# Shaping a nanobody against ASA_2693

The target, UPF0352 protein ASA_2693 from Aeromonas salmonicida: MPIVSKYTNQQFDDLMNDLITVLEKHKAPVDLSLMVLGNVTTNIINGMAPAQRQAITEKYVQALTSSVDTRHDTH

The starting nanobody: EVQVVESGGGLVQPGGSLRLSCAASGFTPGEVVNSIGWYRQAPGNQHERVAIIYLFGYAFYPDSVKGRFTISRDNAKNTGYLQMNSLKSEDTAVYYCATKASSWNRRGKSYWGQGTQVTVSS

The predicted pose of the binder on its target:
Amino acid sequence: MPIVSKYTNQQFDDLMNDLITVLEKHKAPVDLSLMVLGNVTTNIINGMAPAQRQAITEKYVQALTSSVDTRHDTH
Amino acid sequence: EVQVVESGGGLVQPGGSLRLSCAASGFTPGEVVNSIGWYRQAPGNQHERVAIIYLFGYAFYPDSVKGRFTISRDNAKNTGYLQMNSLKSEDTAVYYCATKASSWNRRGKSYWGQGTQVTVSS
């Protein structure tokens, strides 16, 4: 189910493109990129009020799981 | 070669509903469809974005359609959908799907469909 944002798509695009530019600049491979982004995500969530962390983590994981294409033939 | 194909347009009465589909294909391995957006153009007007949805599932709408239109996507099929409810005559336009896609660490390139006509008339 889509999440309707209170932000503008321009704010989203600008920030997203800046992050992509950083990864390009460092020539970061997939594994390093995922490690760093995972660490930053964890830091952000741990900066929230403790009572909110479990719910936000669950929503984030659900969004990630539903947005990643994991279909494979398992024969 | 990348192809973007819209479907689902048609003639509908005011207050009615339509569901548009946007099928994108022909991407090279490693390309990611970062966003799928719907734009519309009525004769004599500029393009207006009416919805855009990103890979992580975030959607954005202008006030003119907020609450009436809902965008969704199926990431596995690179397909987007626009559910249009409570249609008004002002919604009459050609609706275009646009995708932005690239490798995961590059800025995206836009690919546009040919458009599907939506007509809201008594």

The binder's CDR2 pairs backbone to backbone with target I3 and S5, and meets helical surfaces around target F12 and L64. CDR3 reaches the target between N17 and S33. Residues are numbered sequentially along each chain, not by an antibody scheme. All structures and outcomes here are computed, with nothing measured in a lab.

## CDR2 and the neighboring surfaces

Should I expect Y58M to leave predicted binding intact, or change it?

Result: Change it, slightly for the better. In CDR2, tyrosine rests against target I3, while the flexible methionine also reaches target S5 and F12, which may explain the gain. This candidate becomes the current lead.

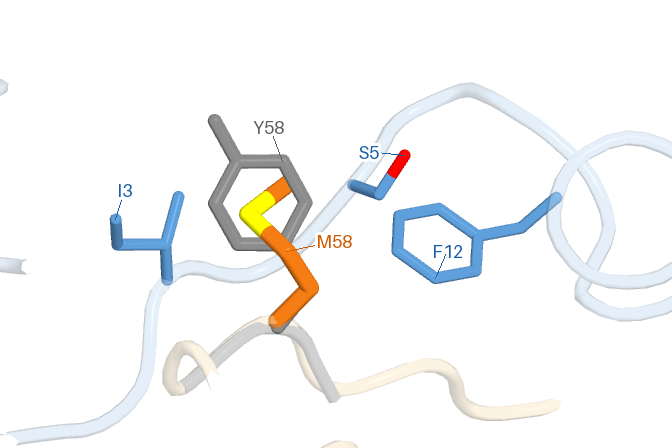
Y58M beside target I3, S5 and F12, with the old side chain gray, the new one orange and target residues blue. Dashes in these pictures mark polar contacts in a single prediction; the text counts only contacts that most of the models share.

What is the call on F56M+G57A+M58Y: keep, cut, or indifferent?

Result: Keep; predicted binding improves. Binder M56 covers target Y60, A63 and L64 as phenylalanine did, and binder A57 preserves the backbone hydrogen bond to target I3. The restored tyrosine gives up target S5. These contacts do not explain the gain, though alanine may stiffen the loop. All three substitutions carry forward.

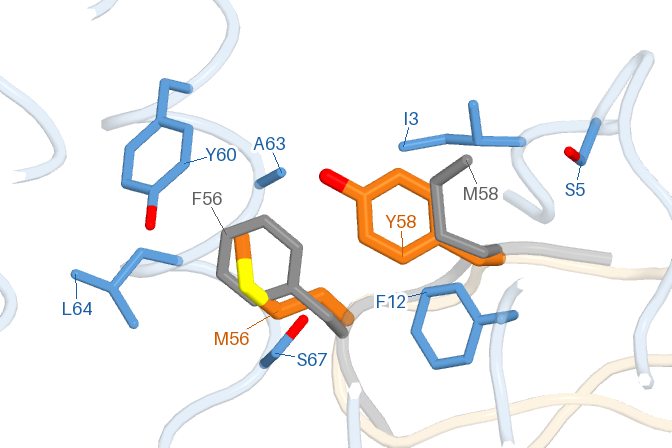
F56M and M58Y among target I3, F12, Y60, A63 and L64.

Is Y58V+F60S a gain, a loss, or neutral for binding?

Result: A predicted loss. Valine keeps target F12 but loses I3. Binder F60 had nestled among target S5, Y7, T8, N9 and F12, whereas serine only hydrogen-bonds to the target Y7 backbone. Reduced packing is the likely cost, although the two substitutions cannot be separated.

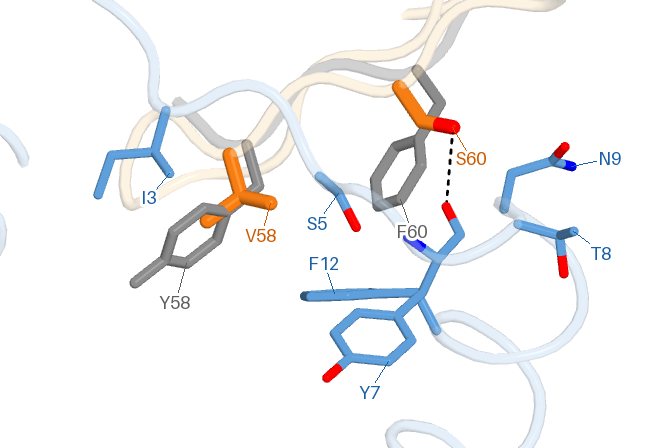
Y58V and F60S with target I3, S5, Y7, T8, N9 and F12.

How does M56R+W104Q+N105K stack up against the current lead?

Result: Far behind it in predicted binding. In the lead, binder M56 lies against target Y60, A63 and L64. In CDR3, W104 covers target P29, V30 and S33, and binder N105 grazes target I20 and E24. The candidate cannot be placed reliably, perhaps because two hydrophobic contact residues turn polar at once.

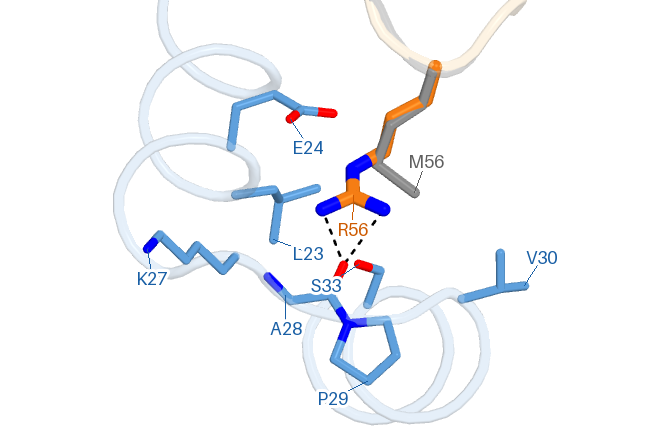
M56R, with the lead overlaid on the candidate's pose, shown with target L23, E24, P29 and V30.

Would M56T bind the target better or worse than the current lead?

Result: Far worse, by prediction. This substitution alone leaves no dependable binding arrangement. Short, branched and polar, threonine probably cannot fill the patch at target Y60, A63 and L64 as methionine or phenylalanine does.

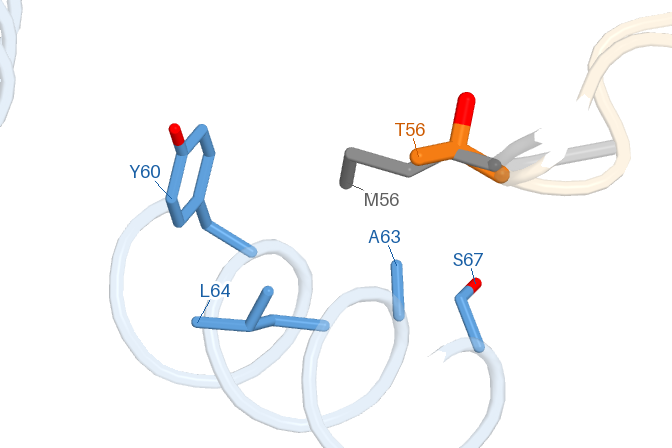
M56T with target Y60, A63, L64 and S67.

Should I expect I53K to alter modelled binding?

Result: Yes, for the worse. Binder I53 only brushes target P2, and lysine finds no stable partner on the target. Nearby, binder A57 loses its backbone bond to target I3, suggesting that the charged side chain disturbs how CDR2 sits.

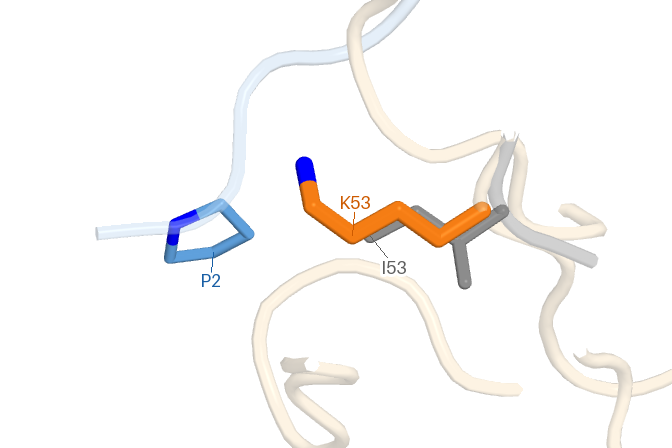
I53K with target P2.

Keep, cut, or indifferent: which is it for A57G+F60Q?

Result: Cut; predicted binding worsens greatly, and the placement is too uncertain to read new contacts. Glycine at binder position 57 made the backbone bond to target I3 in the starting design, so suspicion falls more on losing the ring beside target Y7 and F12. Neither substitution is tested alone.

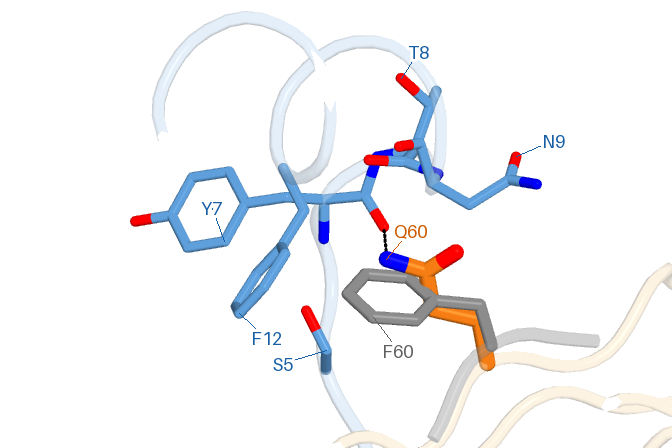
F60Q with target S5, Y7, T8, N9 and F12.

Which label fits M56F+F60Q+N105R: gain, loss, or neutral?

Result: A large predicted loss, again without a trustworthy pose. M56F restores the starting residue facing target L64, while N105R adds charge near target I20 and E24. F60Q is shared with the previous candidate, which strengthens the case against it without proving it.

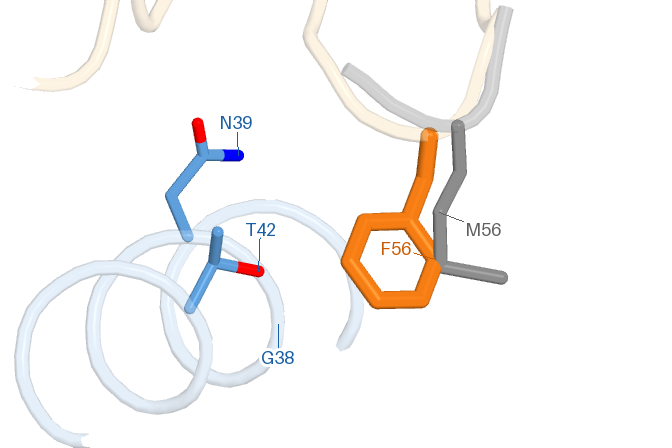
M56F, with the lead overlaid on the candidate's pose, shown with target G38, N39 and T42.

## The target helix from N9 to E24 and the turn beyond

How does Y54K compare with the current lead?

Result: Slightly ahead in predicted binding, so it carries forward. This CDR2 tyrosine lay against target F12, D13 and M16, hydrogen-bonding to D13. Lysine keeps target F12, hydrogen-bonds to N9 and forms a salt bridge with D13. Binder K100 also pairs with that aspartate, while binder R49 lets go of target N9. Better charge matching may narrowly outweigh the lost contacts.

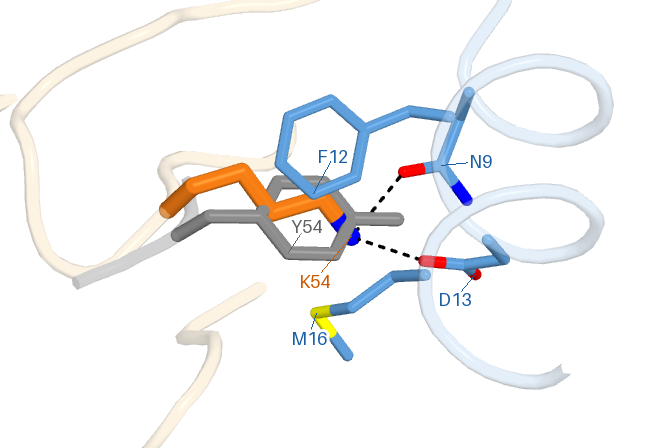
Y54K with target N9, F12, D13 and M16.

Would R107L bind better or worse than the current lead?

Result: Slightly better, as modelled. In CDR3, arginine leans on target N17, while leucine touches both N17 and I20. A nonpolar side chain plausibly suits that isoleucine, and the lead takes it up.

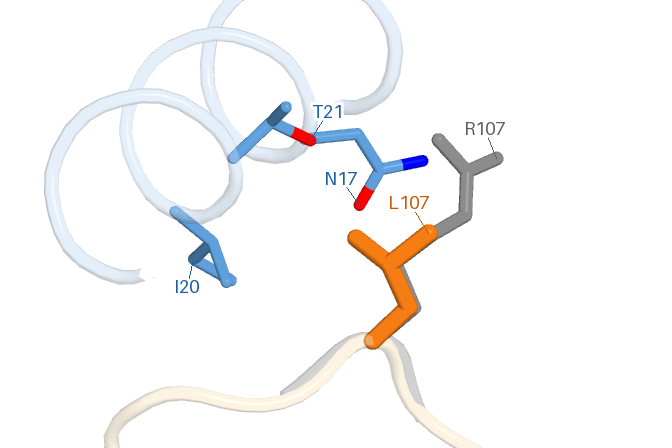
R107L with target N17, I20 and T21.

Should I expect N34R+W104Y to leave predicted binding intact?

Result: No, it changes for the better. In CDR1, position 34 trades target M16 for I20. Binder Y104 retains tryptophan's contacts with target P29, V30 and S33 and adds hydrogen bonds to the target backbone at A28 and V30. Tyrosine's hydroxyl seems suited to this turn, but either substitution could drive the gain. Both carry forward.

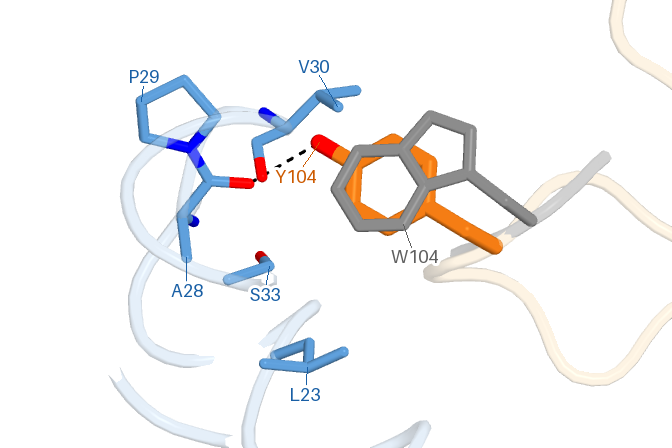
W104Y with target L23, A28, P29, V30 and S33.

What is the call on F60Y+R106K: keep, cut, or indifferent?

Result: Indifferent; predicted binding is about flat, and the lead stands. Tyrosine meets the same target residues as phenylalanine, and lysine in CDR3 maintains the salt bridge to target E24. Each preserves the main chemistry of its position, which may be why little changes.

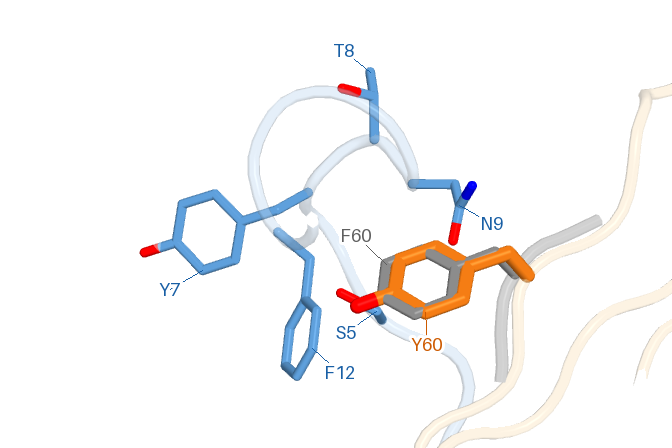
F60Y with target S5, Y7, T8, N9 and F12.

Is R106I a gain, a loss, or neutral?

Result: Neutral in the prediction, and it is not adopted. Isoleucine gives up the salt bridge to target E24 and only skims target I20. That charge pair therefore appears dispensable, though shifts elsewhere may compensate.

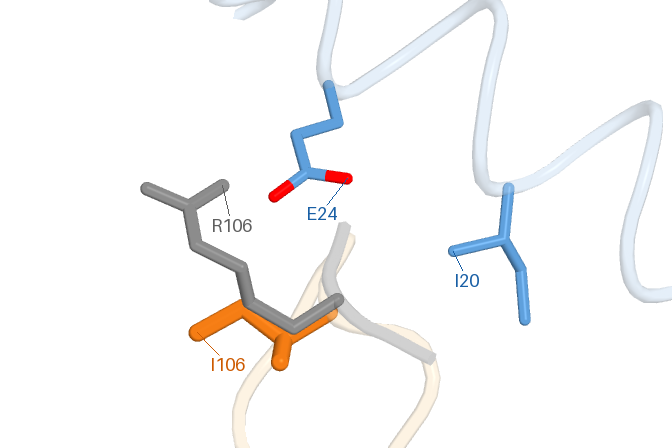
R106I with target I20 and E24.

## The target's N-terminal segment and the helix at L64

How does Y61V stack up against the current lead?

Result: Ahead in predicted binding, and it becomes the lead. Both CDR2 side chains touch target V4. With valine, binder T70 reaches target P2, binder M56 regains target Y60, and a backbone bond to target S67 passes from binder L55 to M56. Valine favors extended strands and may help seat CDR2.

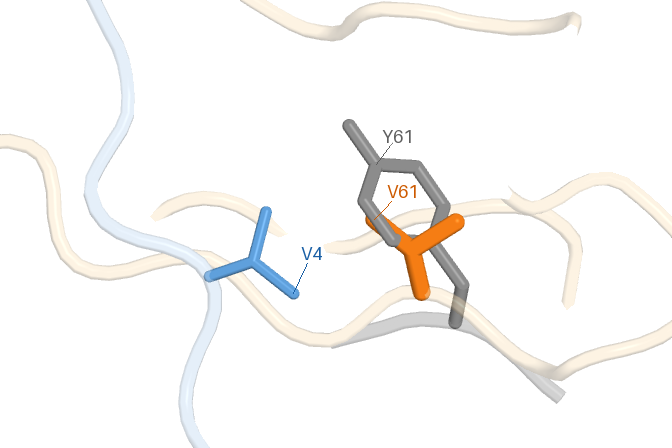
Y61V with target V4.

Would I52L+L55Q+M56L bind better or worse than the current lead?

Result: Worse, by prediction. Binder L52 still touches target N9, while glutamine loses the faint contact that binder L55 had with target S67. Binder L56 keeps target A63, L64 and the bond to S67, but misses Y60. Leucine's shorter reach may matter, although any of these CDR2 substitutions could contribute.

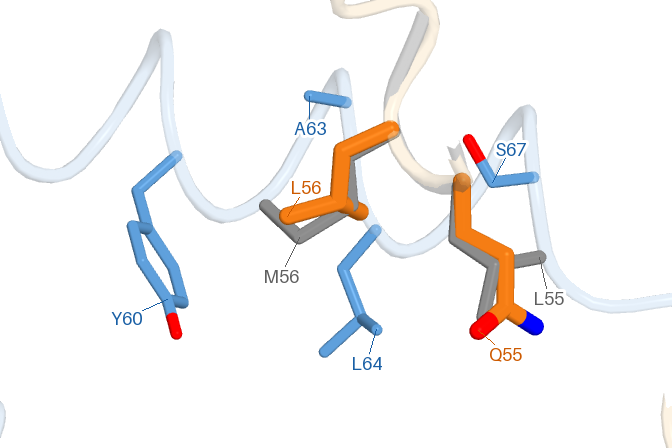
M56L and L55Q with target Y60, A63, L64 and S67.

## The whole interface

The best design carries N34R+Y54K+F56M+G57A+Y61V+W104Y+R107L. It is predicted to bind far better than the start, with a confidently modelled interface.

Its sequence: EVQVVESGGGLVQPGGSLRLSCAASGFTPGEVVRSIGWYRQAPGNQHERVAIIKLMAYAFVPDSVKGRFTISRDNAKNTGYLQMNSLKSEDTAVYYCATKASSYNRLGKSYWGQGTQVTVSS

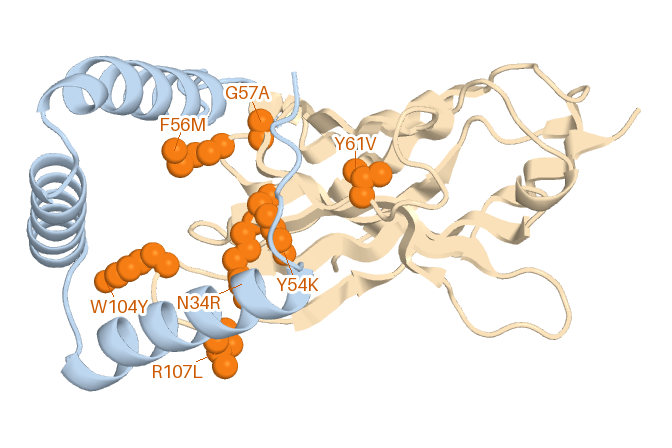
The final complex, with the target pale blue, the binder pale orange and side chains that differ from the start as orange spheres.

The predictions favor a CDR2 that pairs its backbone with target I3 and S5 and supplies two hydrophobic anchors. One is a long nonpolar side chain, such as methionine, at binder position 56, against target Y60, A63 and L64. The other is an aromatic ring at binder position 60, beside target Y7 and F12. Valine at binder position 61 helps, with smaller gains from lysine at 54, facing target D13, and leucine at 107, facing target I20. Binder R34 and Y104 are favored as a pair, while position 106 is tolerant.

In the binder, the predictions argue against threonine at 56 and lysine at 53. Less directly, because these came with other substitutions, they also warn against arginine at 56 and serine or glutamine in place of the ring at 60.